Biochemist: Which surface of the target does this binder cover?

Structural biologist: A largely helical one, where aromatic and aliphatic side chains lie among charged residues. The target is a bacterial DNA-binding transcriptional regulator of the MarR family, and the 63-residue minibinder meets it with two helices and an N-terminal loop. All structures and outcomes here come from a structural model, so they are plausible predictions, unverified by measurement.

Biochemist: The target sequence is: MESSNFKKTTRKYFETALNMHEAIAKKAGLSGTDHKYLGYLIEKGEMTAGELAKISGLTTGAITGVIDRLEKNKLVKRKFLPDDRRKVMIVPNLEKANQLFAPIFKKLQKDTELLISSFSSRELEVVHRYFESAIGIMEKMSKSILEEN

The starting binder, our first parent sequence, is: MSKKIKIDDLTPEELIDKAEATIPFLEKSENYFKSNGDDVSAIRLNLKAFKEAFAIVLAEKLQ

Modelled complex:
């Protein structure tokens, strides 16, 4: 495969993946960057609205809109702290998230396993080497950037 | 809102916004499902491929 065909396939792969992930978010009733913030909550568990705004780089007003949309779709709930009613804990609904996303990810996992099994061990070694080499390049670049500061 | 994304129609800033919304959500979701005992190894390979493709496409757009 020529280098230009590889780059064209890589561009198409990326575009297709973006469209698939947009469809996954839409299935949960999410739009824009809402699913990014849900990801933070899924990983960390609960956090205050202020903590979420800080991680997100959003104003308190902007993150309130995100939280409202997540709550409307039953993906989070607000819990007011007894010490300070102005402090709001945002609690992810992990059961609802699992119900919505787990079947999609399980099917994707199964279909990808079938795809991988269609390749010989030698073919997979080439693919593995490409990704390991690319990771190495990115790690060296990151180290160089951090050492300059 | 079923309009398909076309990479050629995106500015570099729009491309970054789309990837930054997608990558952290998937990474964090995969880690959560893995901690619940779900097998995510093949999906994780696909996420590595997505990140690599993002870097390539972004570099092309910034030239």
């Amino acid at each position: 495969m020529e280098s230009s065909n590889f780059k064209k396939t890589t561009r198409k792969y990326f575009e297709t993946a973006l469209n698939m992930h947009e469809a996954i978010a839409k299935k949960a009733g999410l739009s824009g960057t809402d699913h990014k913030y849900l990801g933070y909550l899924i990983e960390k568990g609960e956090m205050t609205a202020g903590e979420l705004a800080k991680i997100s780089g959003l104003t308190t007003g902007a993150i309130t809109g995100v939280i409202d949309r997540l709550e409307k779709n039953k993906l989070v709930k607000r819990k007011f702290l007894p010490d300070d009613r102005r402090k709001v804990m945002i609690v992810p609904n992990l059961e609802k998230a699992n119900q919505l996303f787990a079947p999609i990810f399980k099917k994707l996992q199964k279909d990808t396993e079938l795809l991988i099994s269609s390749f010989s061990s030698r073919e997979l070694e080439v693919v593995h080497r490409y990704f390991e080499s690319a990771i190495g390049i990115m790690e060296k670049m990151s180290k160089s950037i951090l050492e300059e500061n | 809102m079923s309009k398909k994304i076309k990479i050629d129609d995106l500015t570099p800033e729009e491309l970054i916004d789309k990837a930054e919304a997608t990558i952290p959500f998937l990474e964090k979701s995969e880690n959560y499902f893995k901690s619940n005992g779900d097998d995510v190894s093949a999906i994780r390979l696909n996420l590595k491929a997505f990140k690599e493709a993002f870097a390539i496409v972004l570099a092309e757009k910034l030239q």

In p.Lys4Leu, the binder loses a loop lysine that only grazes target Asn19. Would the variant be expected to bind better or worse than the parent sequence?

Structural biologist: Neither; it is predicted to be about the same, so lysine stays. Leucine packs against Asn19, while binder Lys28 loses its salt bridge to target Glu43.

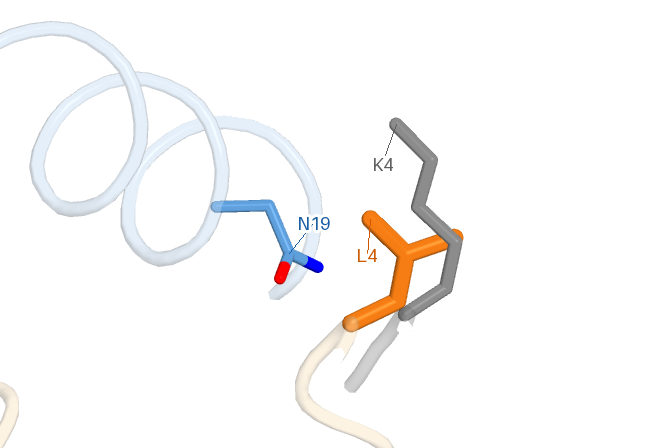
Close-up of p.Lys4Leu beside target Asn19, with the old side chain gray, the new one orange and target residues blue. Each close-up shows one of several predicted models, with close polar atoms joined by dashes; the description keeps to bonds found in a majority of the models.

Biochemist: Binder Phe33, in the first helix, rests on target Ala102 and Phe105. Is p.Phe33Leu something I'd regret ordering?

Structural biologist: Not really; predicted binding is unchanged, and phenylalanine remains. Leucine lies against target Phe105, Lys106 and Gln109, suggesting that this patch accepts a hydrophobic side chain without a ring.

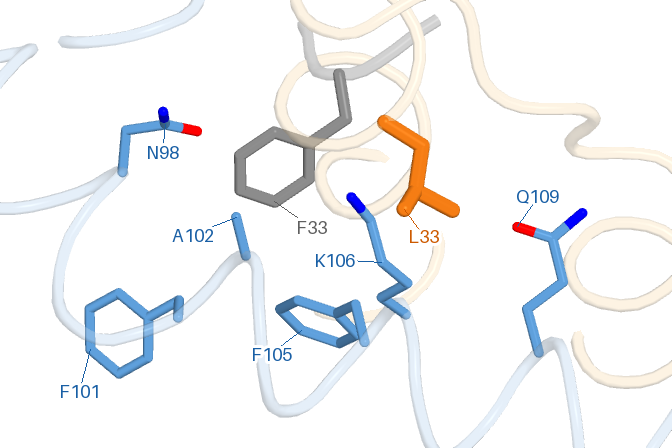
The p.Phe33Leu site, with target residues including Ala102, Phe105, Lys106 and Gln109.

Biochemist: Binder loop residue Asp39 sits near the like charge of target Glu113. Does p.Asp39Arg weaken or strengthen modelled binding?

Structural biologist: Neither; it's steady, so aspartate stays. Arginine only brushes target Glu113 and Ile116, which may be why reversing the charge offers so little.

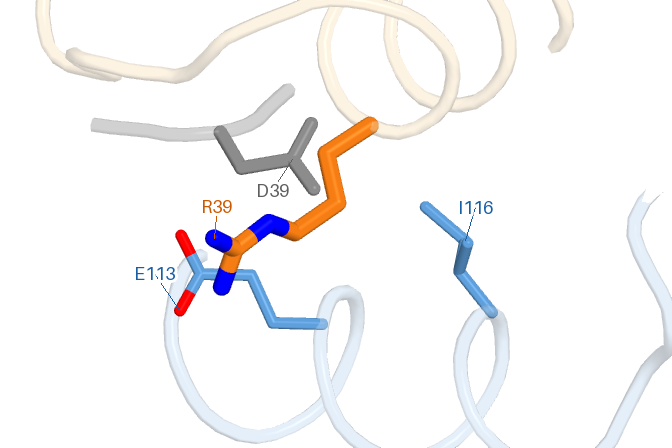
The p.Asp39Arg site near target Glu113 and Ile116, with the old binder laid onto the new pose.

Biochemist: Binder Val40, in the second helix, hardly reaches target Gln109. Would p.Val40Gln fare better or worse?

Structural biologist: About the same in the predictions, and valine is retained. Glutamine finds no lasting target contact, so this position seems peripheral.

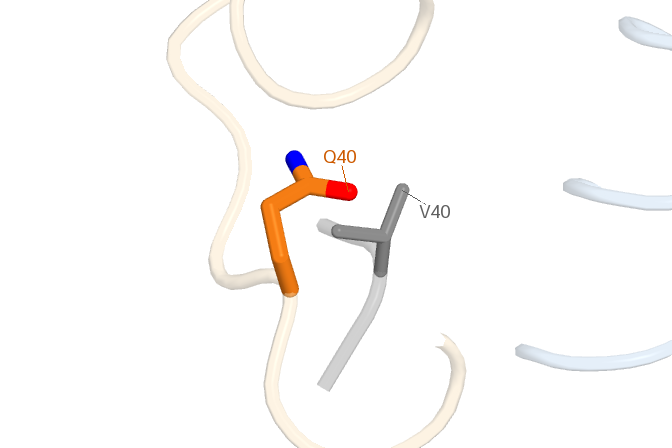
The p.Val40Gln site, with the old binder superimposed on the new pose.

Biochemist: Binder Lys28, in the first helix, packs against target Gly39 and Glu43, forming a salt bridge with the latter. Would I regret ordering p.Lys28Glu?

Structural biologist: No, it improves predicted binding and becomes the parent sequence. Glutamate hydrogen-bonds to target His35 and packs against target Phe105, while binder Tyr32 gains contact with target Lys106. These interactions apparently outweigh the salt bridge, which also disappears in earlier rounds without a net cost.

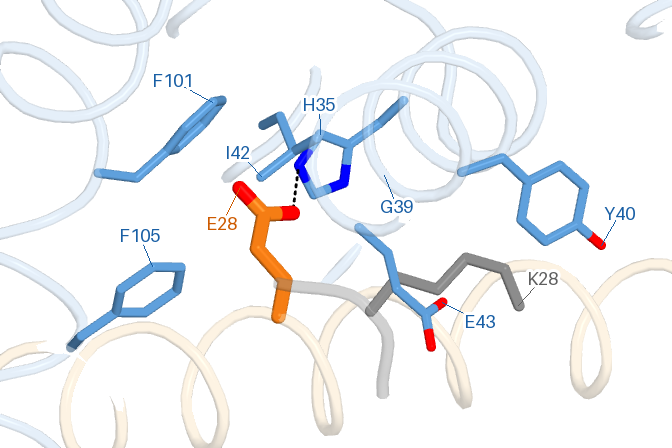
The p.Lys28Glu site, with target residues including His35, Gly39, Glu43 and Phe105.

Biochemist: Binder Glu52, in the second helix, hydrogen-bonds to target Tyr130 and lies against it, Phe131 and Ala134. Does p.Glu52Leu weaken or strengthen computed binding?

Structural biologist: Neither, so glutamate stays. Leucine gives up the hydrogen bond and packs against target Tyr130, Ala134 and Met138. Nonpolar contact may compensate for the lost polar interaction.

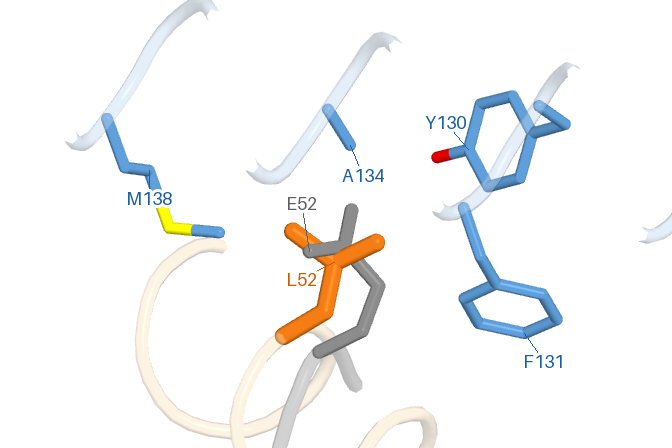
The p.Glu52Leu site beside target Tyr130, Phe131, Ala134 and Met138.

Biochemist: Binder Tyr32, in the first helix, leans on target Ala102, Phe105 and Lys106. Would p.Tyr32Phe do better or worse?

Structural biologist: Neither; expected binding is similar, and tyrosine remains. Phenylalanine keeps the same partners, suggesting that the hydroxyl contributes little.

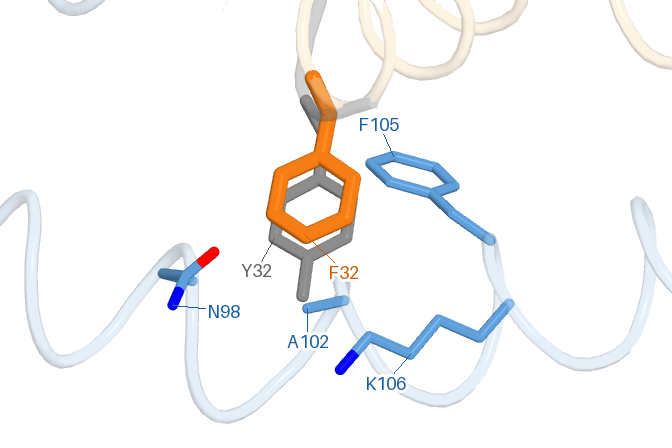
The p.Tyr32Phe site, with target Asn98, Ala102, Phe105 and Lys106.

Biochemist: Binder loop residue Ile5 nestles against target Leu18, Asn19 and Glu22, with a backbone hydrogen bond to Asn19. Is p.Ile5Glu an order I'd regret?

Structural biologist: Probably; predicted binding gets far worse, so isoleucine stays. The model cannot place this variant reliably, leaving no contacts to interpret. Plausibly, glutamate sacrifices hydrophobic packing while bringing a negative charge close to Glu22.

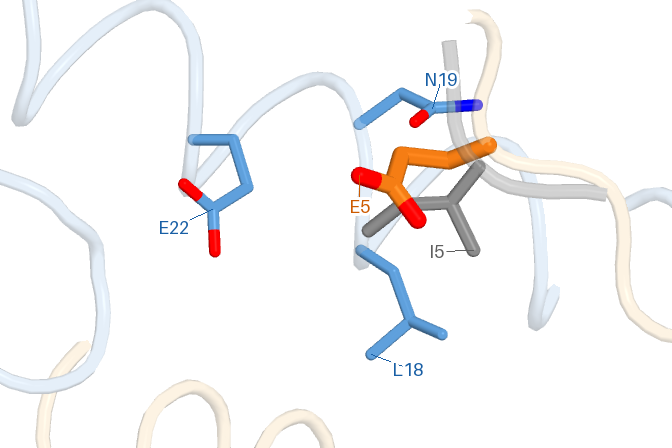
The p.Ile5Glu site beside target Leu18, Asn19 and Glu22.

Biochemist: Binder Thr22, in the first helix, packs against target His21 and hydrogen-bonds to it. Does p.Thr22Ser weaken or strengthen predicted binding?

Structural biologist: It holds steady, and threonine is kept. Serine still touches His21 but loses the hydrogen bond. A new salt bridge between binder Glu20 and target Lys36 may offset that.

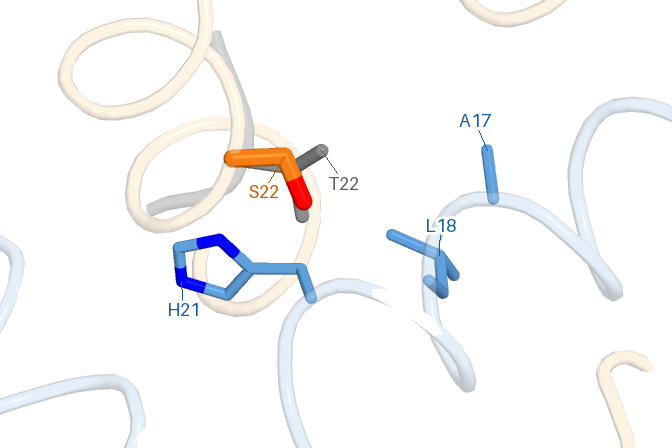
The p.Thr22Ser site, with target Ala17, Leu18 and His21.

Biochemist: Binder Ala53, in the second helix, sits against target Tyr13 and Phe14. Would p.Ala53Tyr be better or worse than the parent sequence?

Structural biologist: It is predicted to bind far worse, so alanine remains. No dependable arrangement of the complex emerges. My inference is that a methyl group fits against those aromatic residues, whereas a tyrosine ring has too little room.

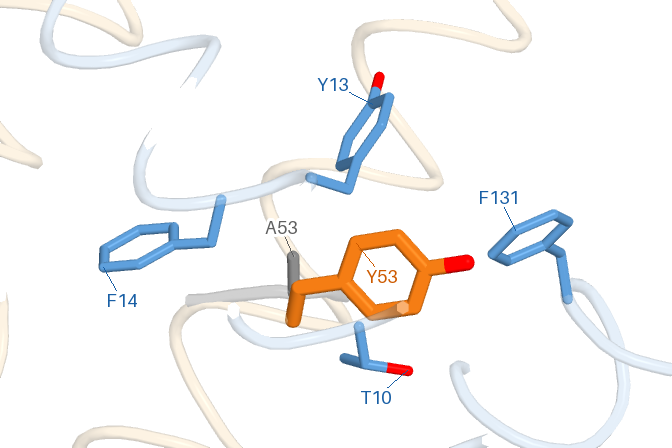
The p.Ala53Tyr site, with target Thr10, Tyr13, Phe14 and Phe131.

Biochemist: Back at binder Ile5, packed against target Leu18, Asn19 and Glu22, would I regret p.Ile5Asn?

Structural biologist: Probably; modelled binding gets worse, and isoleucine again stays. Asparagine preserves the backbone hydrogen bond and adds side-chain hydrogen bonds to Asn19 and Glu22, but the packing disappears. Together with the glutamate result, that suggests polar groups are a poor replacement for hydrophobic bulk here.

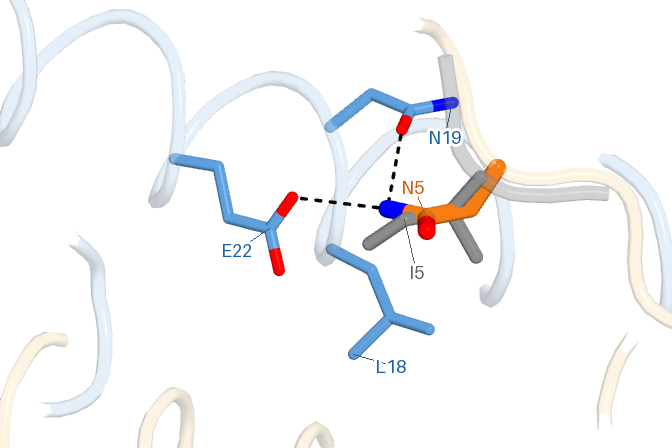
The p.Ile5Asn site beside target Leu18, Asn19 and Glu22.

Biochemist: Binder Ile43, in the second helix, rests against target Gln109. Does p.Ile43Ala weaken or strengthen expected binding?

Structural biologist: It strengthens predicted binding greatly, giving a new parent sequence. Ala43 makes a backbone hydrogen bond to Gln109, although some contacts vanish elsewhere, including the backbone hydrogen bond from binder Asn46 to target Tyr13. The smaller side chain may let Gln109 approach the backbone, but the contacts alone don't explain so large a gain.

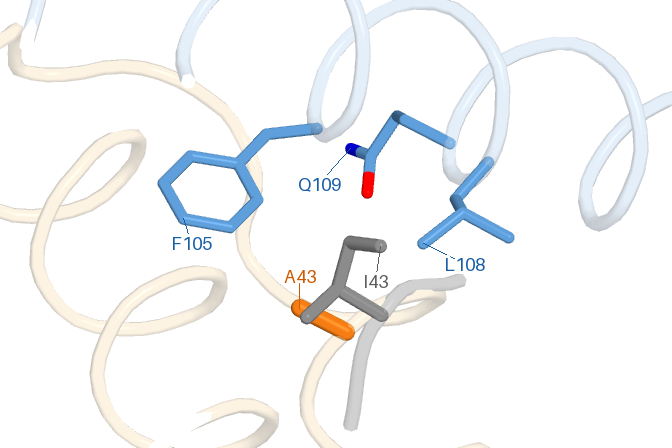
The p.Ile43Ala site, with target Phe105, Leu108 and Gln109.

Biochemist: Binder Glu60, late in the second helix, skims target Lys7 and Arg11. Would p.Glu60Asp fare better or worse?

Structural biologist: Neither; computed binding is about the same, so glutamate remains. The shorter aspartate forms a salt bridge with Lys7, perhaps worth little because water competes for both charges.

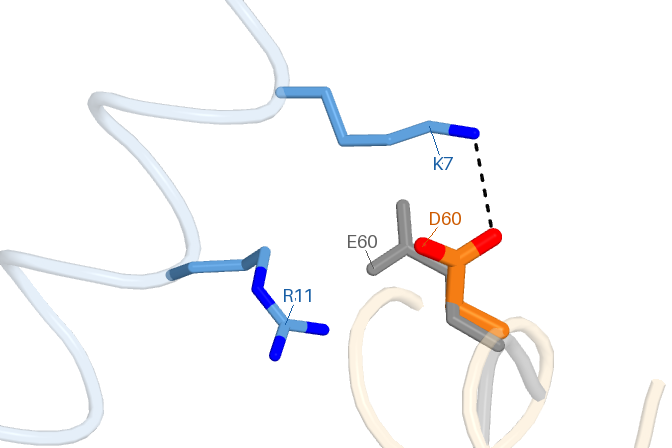
The p.Glu60Asp site beside target Lys7 and Arg11.

Biochemist: Binder loop residue Lys6 has only glancing contact with target Glu15. Would I regret ordering p.Lys6Gln?

Structural biologist: Not really; predicted binding is unchanged, and lysine stays. Glutamine meets Glu15 just as lightly, so the positive charge seems dispensable.

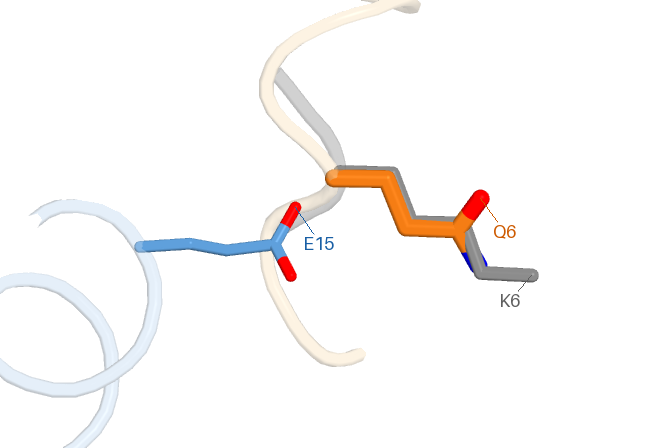
The p.Lys6Gln site beside target Glu15.

Biochemist: Binder Pro24, in the first helix, just reaches target Lys36. Does p.Pro24Val weaken or strengthen modelled binding?

Structural biologist: It strengthens it in the model, and valine joins the parent sequence. It packs against target Lys36, Gly39 and Tyr40. Binder Asp17 and Glu20 gain salt bridges to Lys36, and Asp17 hydrogen-bonds to target Thr33, though binder Thr22 loses its hydrogen bond to target His21. Proline lacks the amide hydrogen that helices use, so replacing it may help this helix settle against the target.

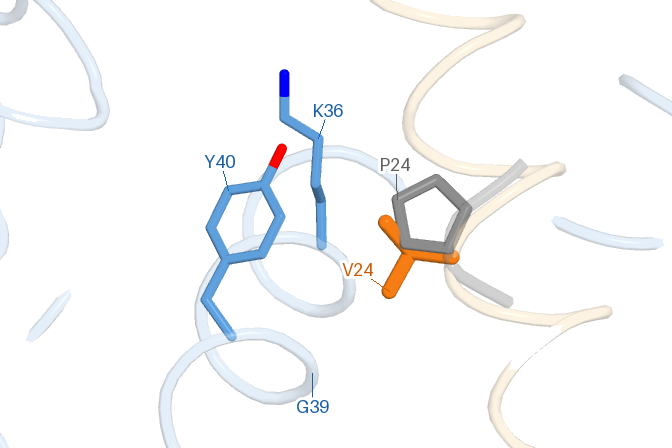
The p.Pro24Val site, with target Lys36, Gly39 and Tyr40.

Biochemist: Binder Glu52 still touches and hydrogen-bonds to target Tyr130. Would p.Glu52Thr do better or worse?

Structural biologist: Neither, by prediction, so glutamate is retained. Threonine packs against target Phe131 and Ala134 instead. As with leucine, different contacts appear to serve about equally well.

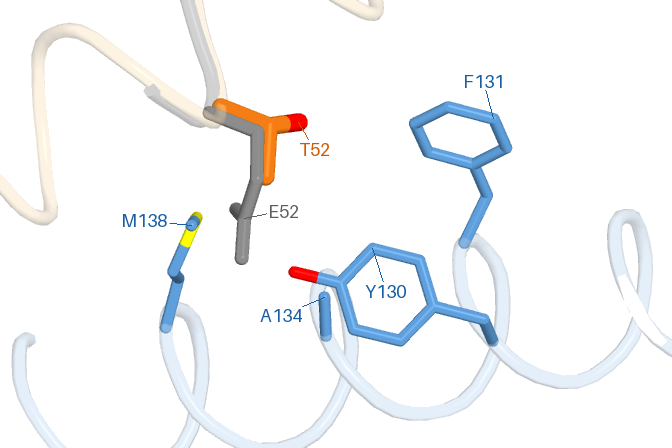
The p.Glu52Thr site beside target Tyr130, Phe131, Ala134 and Met138.

Biochemist: Binder Leu26, in the first helix, grazes target Leu108. Is p.Leu26Phe a substitution I'd regret?

Structural biologist: Not really; expected binding is unchanged, and leucine stays. The ring reaches target Met20, but that packing apparently brings no net benefit.

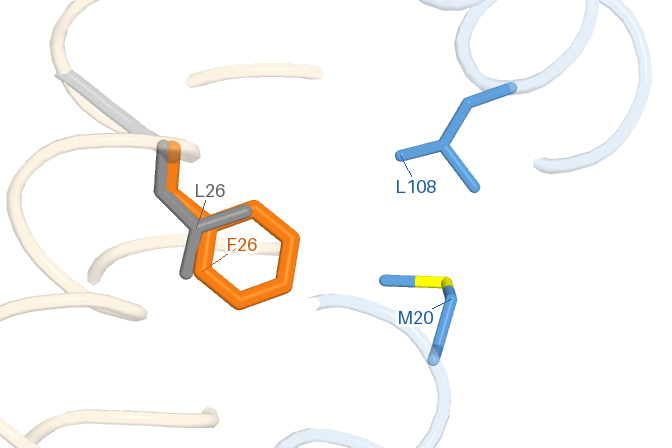
The p.Leu26Phe site, with target Met20 and Leu108.

Biochemist: Binder Lys6 still only brushes target Glu15. Does p.Lys6Arg weaken or strengthen predicted binding?

Structural biologist: Neither; it's steady, and lysine remains. Arginine also scarcely meets Glu15, while elsewhere binder Glu28 gains packing against target Gly39 and a hydrogen bond to its backbone. With lysine, glutamine and arginine all comparable, this side chain probably matters little.

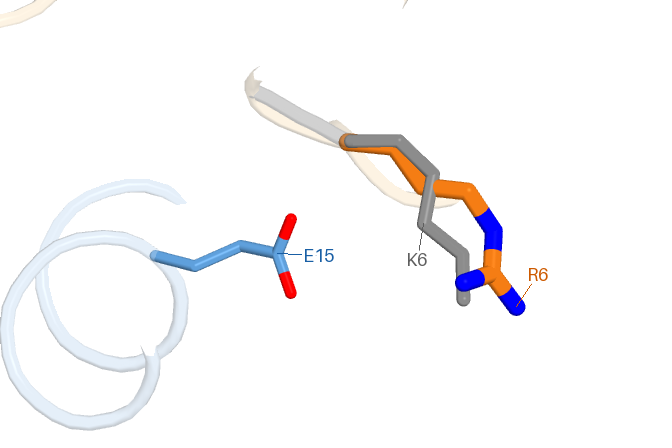
The p.Lys6Arg site beside target Glu15.

Biochemist: Which design comes out best overall?

Structural biologist: The one carrying p.Pro24Val/p.Lys28Glu/p.Ile43Ala, which is predicted to bind far better than the start, with a confidently modelled interface.

Its sequence is: MSKKIKIDDLTPEELIDKAEATIVFLEESENYFKSNGDDVSAARLNLKAFKEAFAIVLAEKLQ

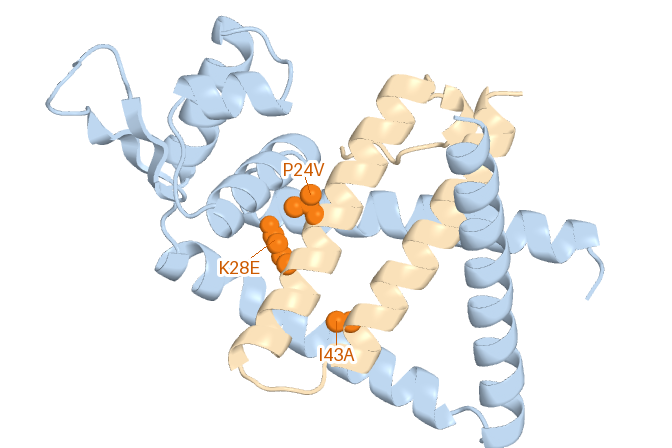
The whole final complex, with the target pale blue, the binder pale orange and the side chains of p.Pro24Val/p.Lys28Glu/p.Ile43Ala as orange spheres.

Biochemist: So what does this target want from a binder?

Structural biologist: The predictions favor close hydrophobic packing supported by well-placed polar groups. Target Phe14 is surrounded by binder Ile7, Leu15, Ala19, Phe50, Ala53, Phe54 and Val57, while target Phe105 meets binder Phe25, Tyr32 and Phe33. Binder Asp8 and Lys18 add salt bridges to target Arg11 and Glu22, respectively. Most of these positions go unvaried, so their importance is inferred from contacts.

Among the varied binder positions, the predictions favor hydrophobic isoleucine at 5, valine over proline at 24, a glutamate at 28 that can reach target His35, and small alanines at 43 and 53. Positions 4, 6, 22, 26, 32, 33, 39, 40, 52 and 60 tolerate the substitutions tried. The things to avoid, on these predictions, are a polar or acidic residue at 5 and extra bulk at 43 or 53.